# Mutations in a nanobody directed at ClpS

The target was the ATP-dependent Clp protease adapter protein ClpS from Aphanothecaceae.

Target sequence: MTTEVIEKRSTSSATVRKPAPRYRVLLHNDDFNSMEYVVQTLMQTVAGMTQPQAVDIMMEAHTNGTALVITCALEHAEFYCETLKNHGLTSSIEPDE

Starting nanobody, numbered sequentially along the chain: QVQLVESGGGLVQAGGSLRLSCAASGFTFEISAVWWYRQAPGKEREWVAAILGLVDSTWYADSVKGRFTISRDNAKNTVYLQMNSLKPEDTAVYYCNVEVLTSRRRSRHYWGQGTQVTVSA

Folding the sequences together gives this model.
């Protein structure tokens, strides 16, 4: 058995596992939603997000214009982005590179 | 109606200390966040320190960490900026900015007129 044959079989049948494409969910600064509301919305929207994490994200968006909320699979990223927008926040997604 | 009065600025030699105050009056809403900004001649206004009422936590720009301390006295509606180990680069007009909630999720920001801090070599 040659290395080339084993790799081909592994690649074609047993080991083909596509990594899920990853997307970054971004929060953009706004000057009309209160900082407390932004923090609460992040915690309610993103599972497992703690208050310190949400505060850091909010502060980064406020001071730098944009902050990374989470990196995840496209379907979750679309859900998070739509949910944040439905709560009146400014959000977008982009591919993780 | 809403008034913010900064005070405590002045001339100080490098290595010295000053304490700035920002006294808020004329409103019935709770202050939810307070910021200190500064603007040096010929530069853009920059963020220096913040305190959020929600978490009672403080944040500082890298240029002032370990030298400046923000604090508040809710009974007096006053926020302080203790500035230690001052450098000539800290020379600027310092402004306070307060976030006041207008509803559950909306806010308004108010600015003071500023107080001059001058640090001589």
């Amino acid at each position: 058995m040659t290395t080339e044959v084993i790799e081909k079989r592994s690649t074609s049948s047993a080991t083909v596992r596509k990594p899920a494409p990853r997307y970054r969910v971004l929060l953009h600064n706004d000057d009309f939603n209160s900082m407390e509301y932004v923090v609460q919305t992040l915690m309610q929207t993103v599972a497992g997000m703690t208050q310190p994490q949400a505060v850091d994200i909010m502060m980064e968006a406020h001071t730098n214009g944009t902050a990374l909320v989470i990196t995840c699979a496209l379907e979750h990223a679309e859900f998070y982005c739509e949910t944040l927008k439905n709560h009146g926040l400014t959000s977008s997604i982009e591919p993780d590179e | 109606q809403v008034q913010l009065v900064e005070s405590g600025g002045g001339l100080v030699q490098a290595g010295g200390s000053l304490r700035l105050s920002c006294a808020a009056s004329g409103f019935t809403f709770e202050i939810s966040a307070v910021w200190w900004y500064r603007q040096a001649p010929g530069k853009e206004r920059e963020w220096v320190a913040a305190i959020l009422g929600l978490v009672d936590s403080t944040w500082y720009a890298d240029s002032v960490k370990g030298r400046f301390t923000i604090s508040r006295d809710n009974a007096k509606n006053t926020v302080y900026l203790q500035m230690n180990s001052l450098k000539p680069e800290d020379t600027a007009v310092y402004y306070c900015n307060v976030e006041v909630l207008t509803s559950r999720r909306r806010s308004r920001h108010y600015w003071g007129q500023g107080t001059q801090v001058t640090v001589s070599a």

All structures and changes in binding described here were computed predictions, and none was measured.

## Trial 1: L101Y

The CDR3 mutation L101Y was predicted to weaken binding. L101 had only grazed target S34 and E36, and with tyrosine the nanobody could not be placed reliably on ClpS. The larger ring may have been hard to accommodate, but the sparse contacts did not establish a cause. The starting sequence remained the working design.

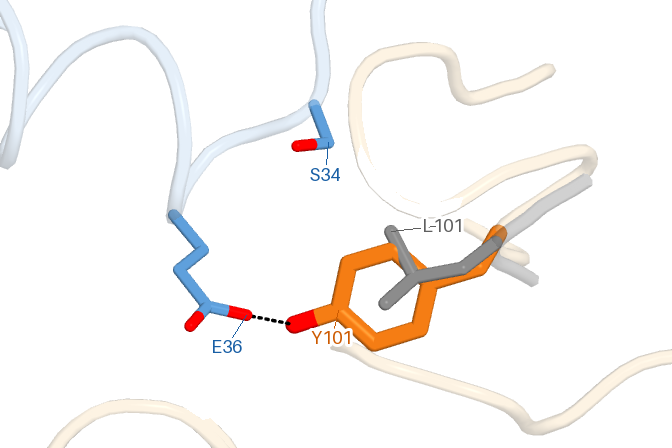
L101Y near target S34 and E36, with the old side chain in gray, the new one in orange and target residues in blue. Dashes in these pictures mark polar contacts in a single prediction; some don't hold up in repeat predictions, and the text doesn't count them.

## Trial 2: S32R

S32R, in CDR1, left predicted binding about the same. Serine had scarcely reached target E36, whereas arginine formed a salt bridge with it, and binder L52 gained contact with target M35. The cost of desolvating the charges and ordering a long side chain may have offset these gains. The mutation was not kept.

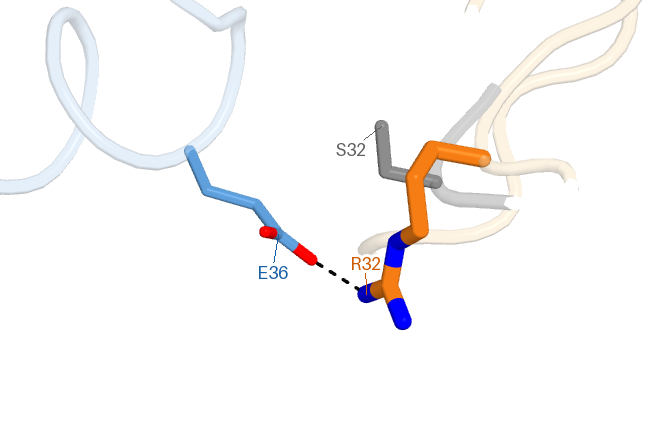
S32R beside target E36.

## Trial 3: E99V

With E99V in CDR3, predicted binding was weaker. Glutamate had rested against target S34 and hydrogen-bonded to the backbone of target M35, while the variant had no dependable binding pose. A valine side chain cannot make that bond, which may explain the loss. E99 was retained.

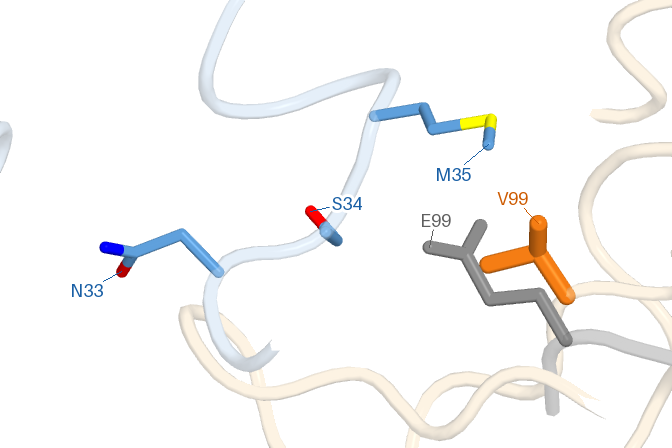
E99V with target N33, S34 and M35.

## Trial 4: S107I

The CDR3 mutation S107I was expected to reduce affinity and was set aside. Serine had lain against target S34 and made a backbone-to-backbone hydrogen bond with target F32. With isoleucine, the arrangement of the complex became uncertain. A branched hydrophobic side chain may have fitted poorly where the two backbones met.

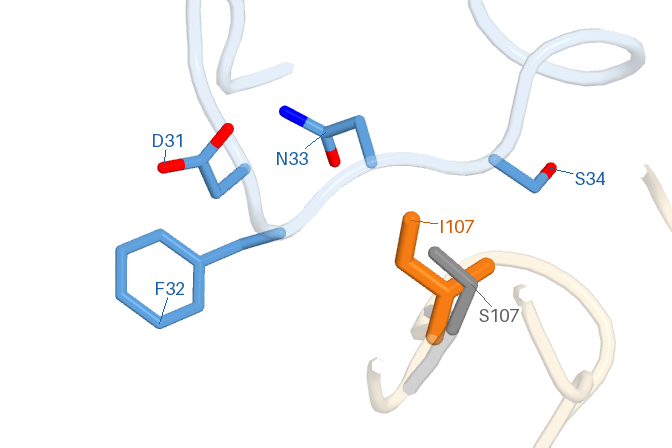
S107I alongside target D31, F32, N33 and S34.

## Trial 5: L54F

L54F, in CDR2, was predicted to strengthen binding greatly. Leucine had contacted target E36 and V39. Phenylalanine kept those contacts and also reached target M35 and V55. Its broad, nonpolar ring probably filled the largely hydrophobic space between the target helices more completely. This variant became the working design.

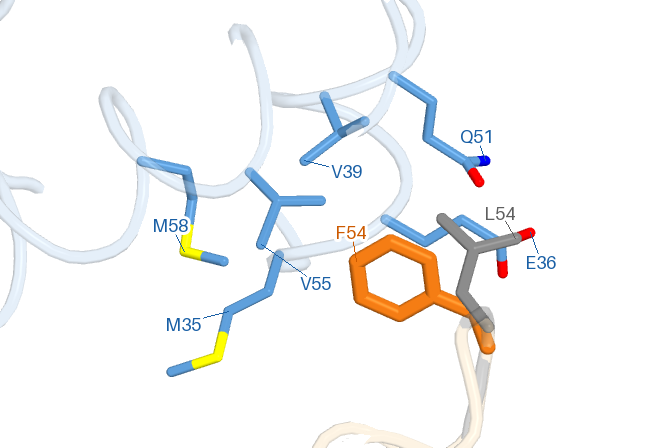
L54F among target M35, E36, V39, Q51, V55 and M58.

## Trial 6: F54Y

The F54Y variant was expected to be a weaker binder than the working design. Tyrosine still met target E36 and V39 but lost target M35 and V55. Because a hydroxyl is costly to bury without a partner, it may have shifted the ring away from those nonpolar side chains. F54 stayed.

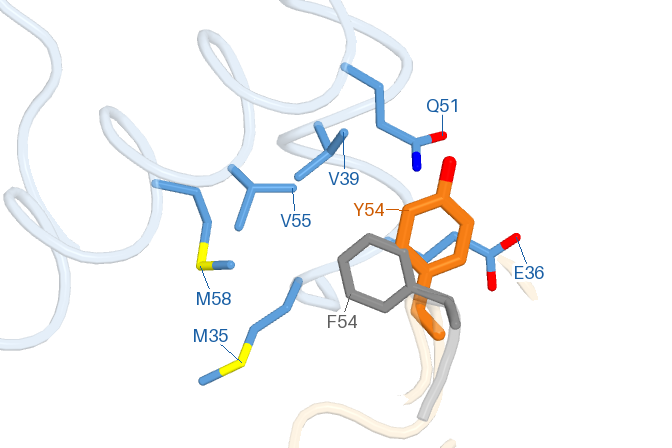
F54Y among target M35, E36, V39, Q51, V55 and M58.

## Trial 7: F54K

Predicted binding was much weaker with F54K, which was discarded. Phenylalanine had nestled among target M35, E36, V39 and V55, whereas lysine gave no trustworthy pose. Any attraction to target E36 apparently could not compensate for losing the ring and bringing a charge into hydrophobic surroundings.

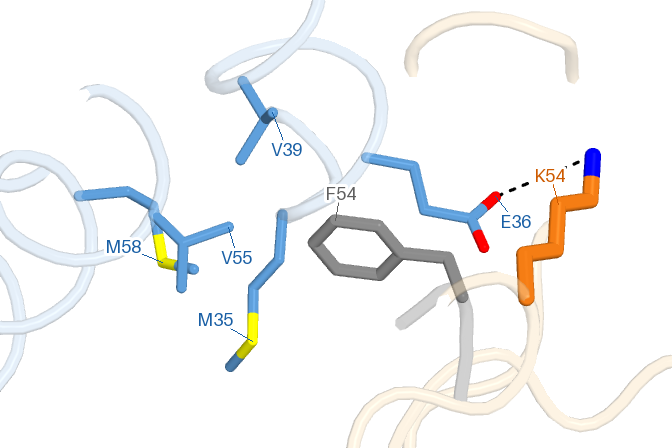
F54K with target M35, E36, V39, V55 and M58.

## Trial 8: E99S

E99S was expected to reduce affinity sharply. In the working design, E99 touched target S34 and M35 and hydrogen-bonded to the latter's backbone. The serine variant could not be positioned with confidence. Although polar, serine was probably too short to reach the same backbone site, and glutamate was kept.

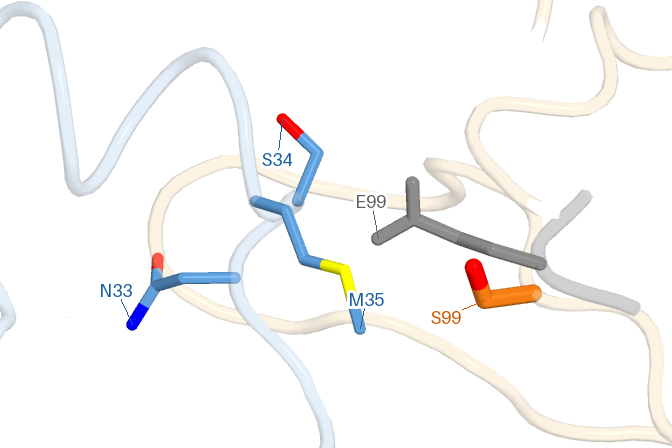
E99S, overlaid on the earlier design's pose, with target N33, S34 and M35.

## Trial 9: L52K

The CDR2 mutation L52K was predicted to weaken binding severely. Leucine had sat against target M59 in the working design, and no reliable complex emerged with lysine. Placing a charged group beside methionine likely disrupted a hydrophobic part of the interface. L52 was retained.

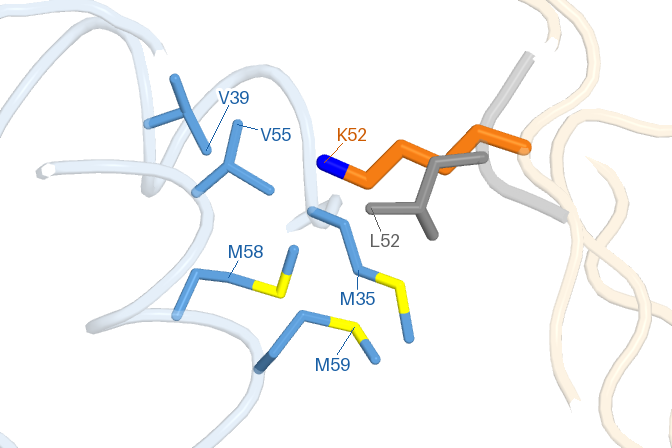
L52K, overlaid on the earlier design's pose, with target M35, V39, V55, M58 and M59.

## Trial 10: F54D

With F54D, the nanobody was expected to be a far weaker binder. Its placement became uncertain, so no new contacts could be assigned. Aspartate probably failed to cover target M35, V39 and V55 as the ring had, and it may also have been repelled by target E36. The working design kept F54.

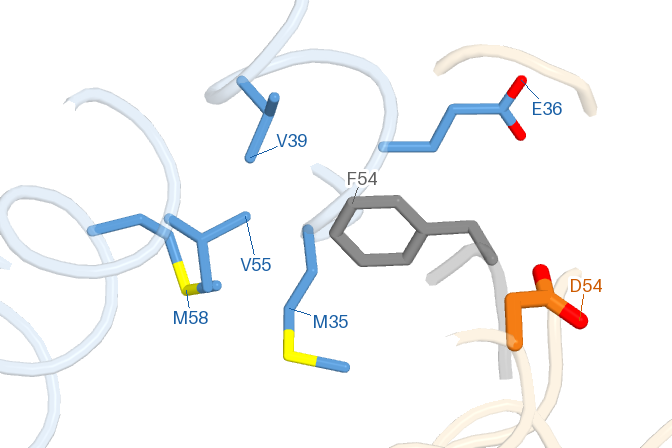
F54D with target M35, E36, V39, V55 and M58.

## Trial 11: V55H

Predicted binding was weaker after the CDR2 mutation V55H. Both valine and histidine lay against target Q51, so the contacts did not explain the difference. The binder's valine was left in place.

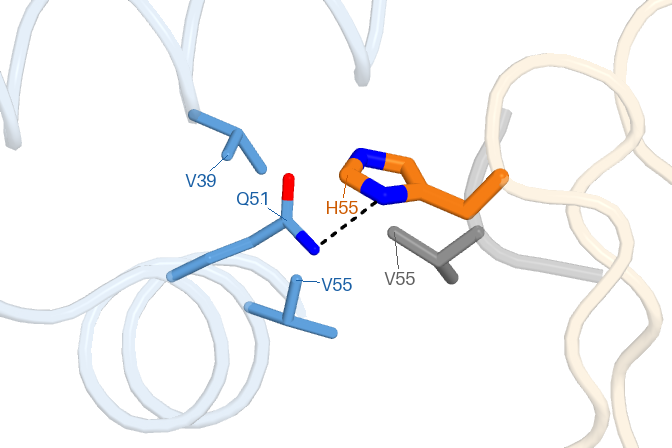
Binder mutation V55H near target V39, Q51 and V55.

## Trial 12: S107Q

S107Q was expected to leave affinity essentially unchanged. Glutamine preserved the backbone pairing with target F32 and the contact with target S34, and it added a hydrogen bond to the backbone of target D31. That bond may have done little more than replace one with water. The mutation was not carried forward.

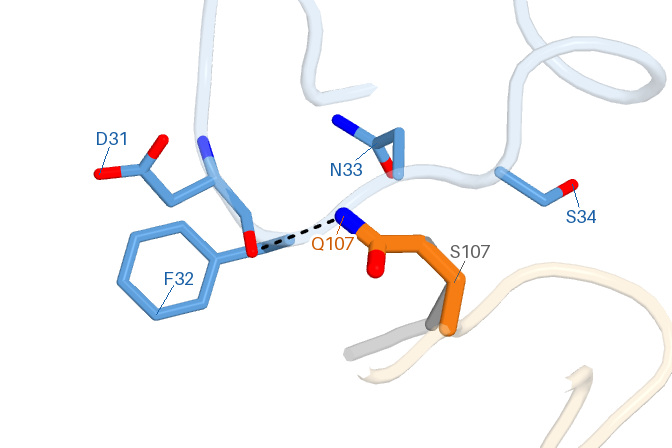
S107Q alongside target D31, F32, N33 and S34.

## Trial 13: R106S

The CDR3 mutation R106S made little difference to predicted binding. Arginine had leaned on target F32 and hydrogen-bonded to target N33, while serine only brushed target F32 and S34. This suggested that the arginine's contacts brought little net benefit. The working design was unchanged.

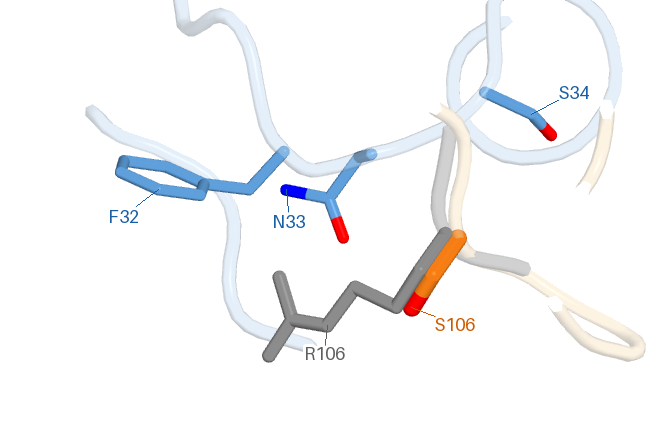
R106S near target F32, N33 and S34.

## Trial 14: R106Y

R106Y was expected to enhance affinity. Tyrosine gave up the hydrogen bond to target N33 but stayed against target F32. A rigid aromatic ring may have been a better partner for that phenylalanine than either flexible arginine or small serine. Y106 joined F54 in the working design.

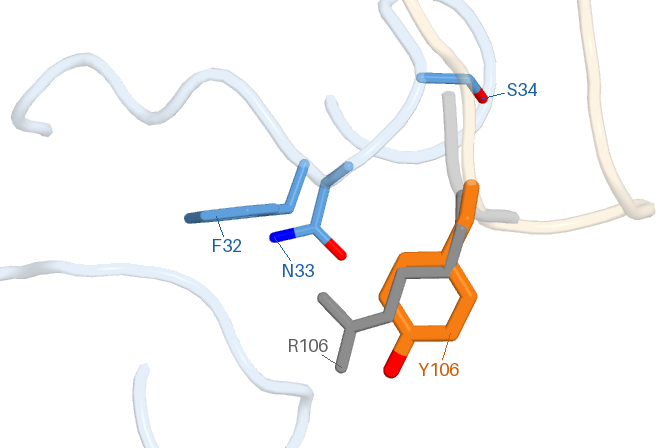
R106Y near target F32, N33 and S34.

## Trial 15: A33S

With A33S in CDR1, predicted binding was stronger. Alanine and serine each made only glancing contact with target M35, and binder E99 lost its contact with target S34. These changes offered no clear reason for the gain. S33 was carried forward.

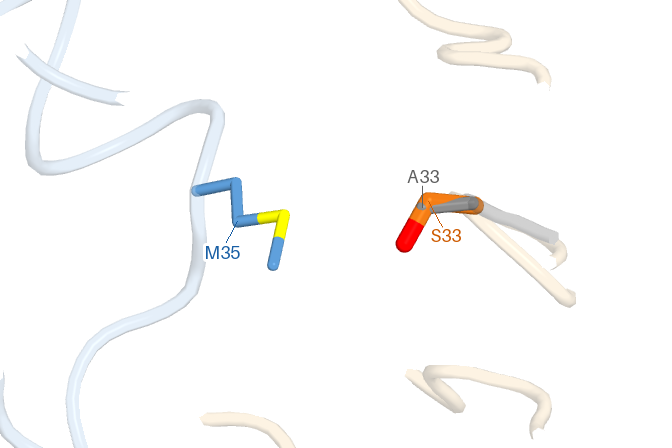
A33S beside target M35.

## Trial 16: S107R

S107R was predicted to weaken binding. Arginine retained serine's interactions with target F32 and S34, touched target D31, and hydrogen-bonded to the backbones of target D30 and N33. Confining a long, charged side chain against this loop may have cost more than the added contacts returned. S107 was kept.

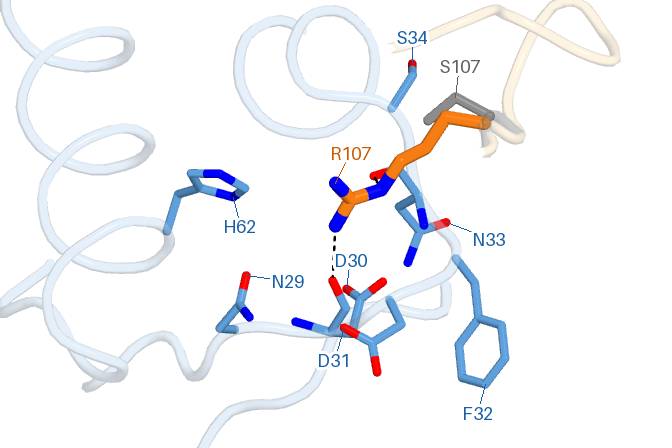
S107R with target residues N29 through S34 and H62.

## Trial 17: G53I

The CDR2 variant G53I was expected to be a stronger binder and became the working design. Neither glycine nor isoleucine made persistent contact with ClpS, so direct interactions did not account for the result. Replacing flexible glycine may have steadied the loop between binder L52 and F54.

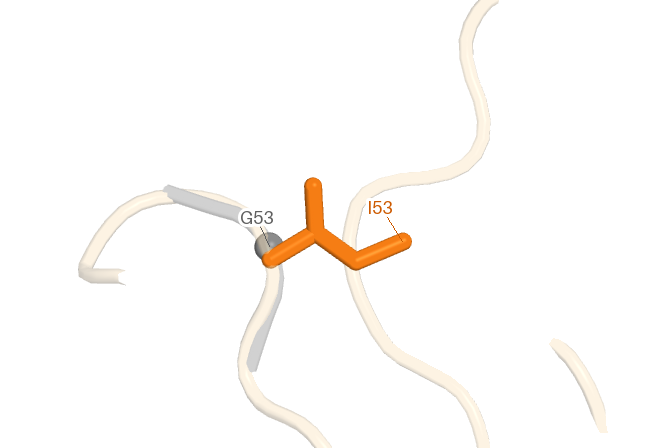
G53I, with no target residue close enough to be drawn.

## Trial 18: E99D

E99D was expected to reduce affinity and was not adopted. Glutamate had contacted target M35 and bonded to its backbone, whereas aspartate hardly reached that residue. In the binder framework, Y37 also lost a hydrogen bond to target H62, and W47 lost contact with target M59. Since the charge was unchanged, side-chain length appeared to matter, consistent with E99V and E99S.

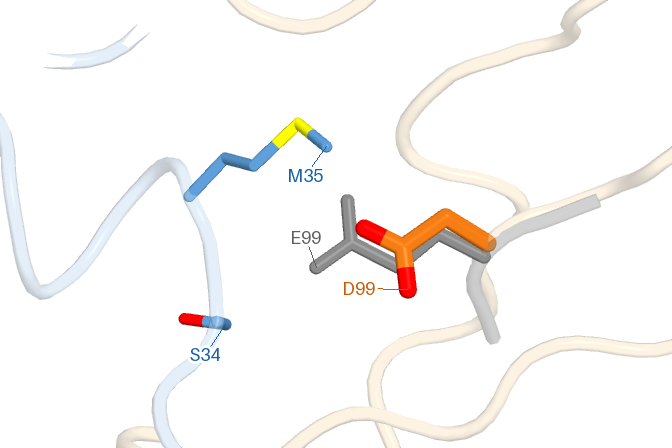
E99D with target S34 and M35.

## Trial 19: W35Y

Predicted binding was far weaker with the CDR1 mutation W35Y. Tryptophan had spanned target M35, M59, H62 and T63, but tyrosine reached only M35 and H62 of that group. The smaller ring probably could not cover the same helical surface. W35 was retained.

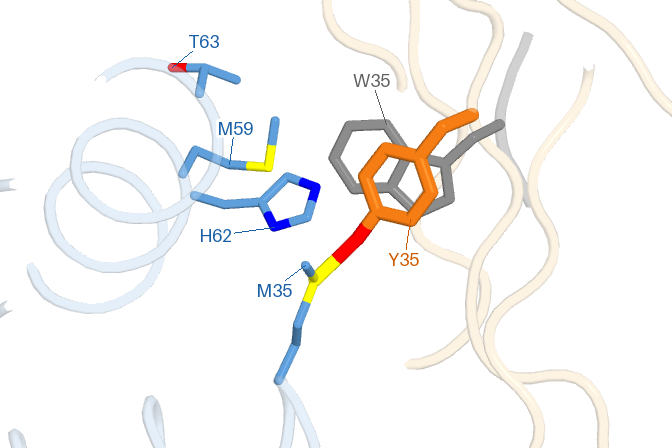
W35Y among target M35, M59, H62 and T63.

## The design carrying A33S, G53I, L54F and R106Y

The best design overall combined A33S, G53I, L54F and R106Y. Its interface was modelled with confidence, and its predicted binding was much stronger than that of the starting nanobody.

Final sequence: QVQLVESGGGLVQAGGSLRLSCAASGFTFEISSVWWYRQAPGKEREWVAAILIFVDSTWYADSVKGRFTISRDNAKNTVYLQMNSLKPEDTAVYYCNVEVLTSRRYSRHYWGQGTQVTVSA

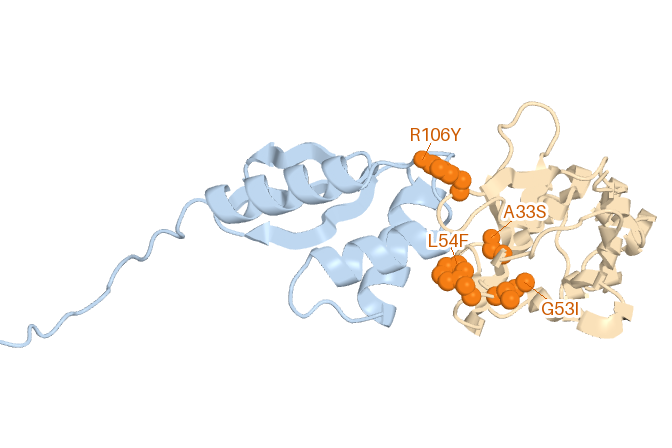
The whole final complex, with ClpS in pale blue, the nanobody in pale orange and side chains that differ from the start as orange spheres.

## What the predictions favored against ClpS

On the target helices, the predictions favored broad hydrophobic coverage of M35, V39, V55 and M59. In the binder, this meant tryptophan at 35, leucine at 52 and phenylalanine at 54, with valine preferred to histidine at 55. Binder W47 and W59 extended this surface and binder Y37 hydrogen-bonded to target H62, although those three positions were never varied.

Along target F32 to M35, the predictions favored hydrogen bonds to the backbone. Binder position 99 appeared to need glutamate's reach and hydrogen-bonding ability, while binder R105 and S107 paired their backbones with target S34 and F32, respectively. Tyrosine was preferred at binder position 106, against target F32, and serine sufficed at 107, where glutamine was tolerated. Binder S33 and I53 were also favored, perhaps through indirect effects.

The changes to avoid in the binder were a charged residue at 54, lysine at 52, tyrosine at 35 or 54, a shorter side chain at 99, tyrosine at 101, and isoleucine or arginine at 107. An added salt bridge or extra hydrogen bonds did not by themselves improve predicted binding, and the largest predicted gain came from fitting a nonpolar ring against the target helices.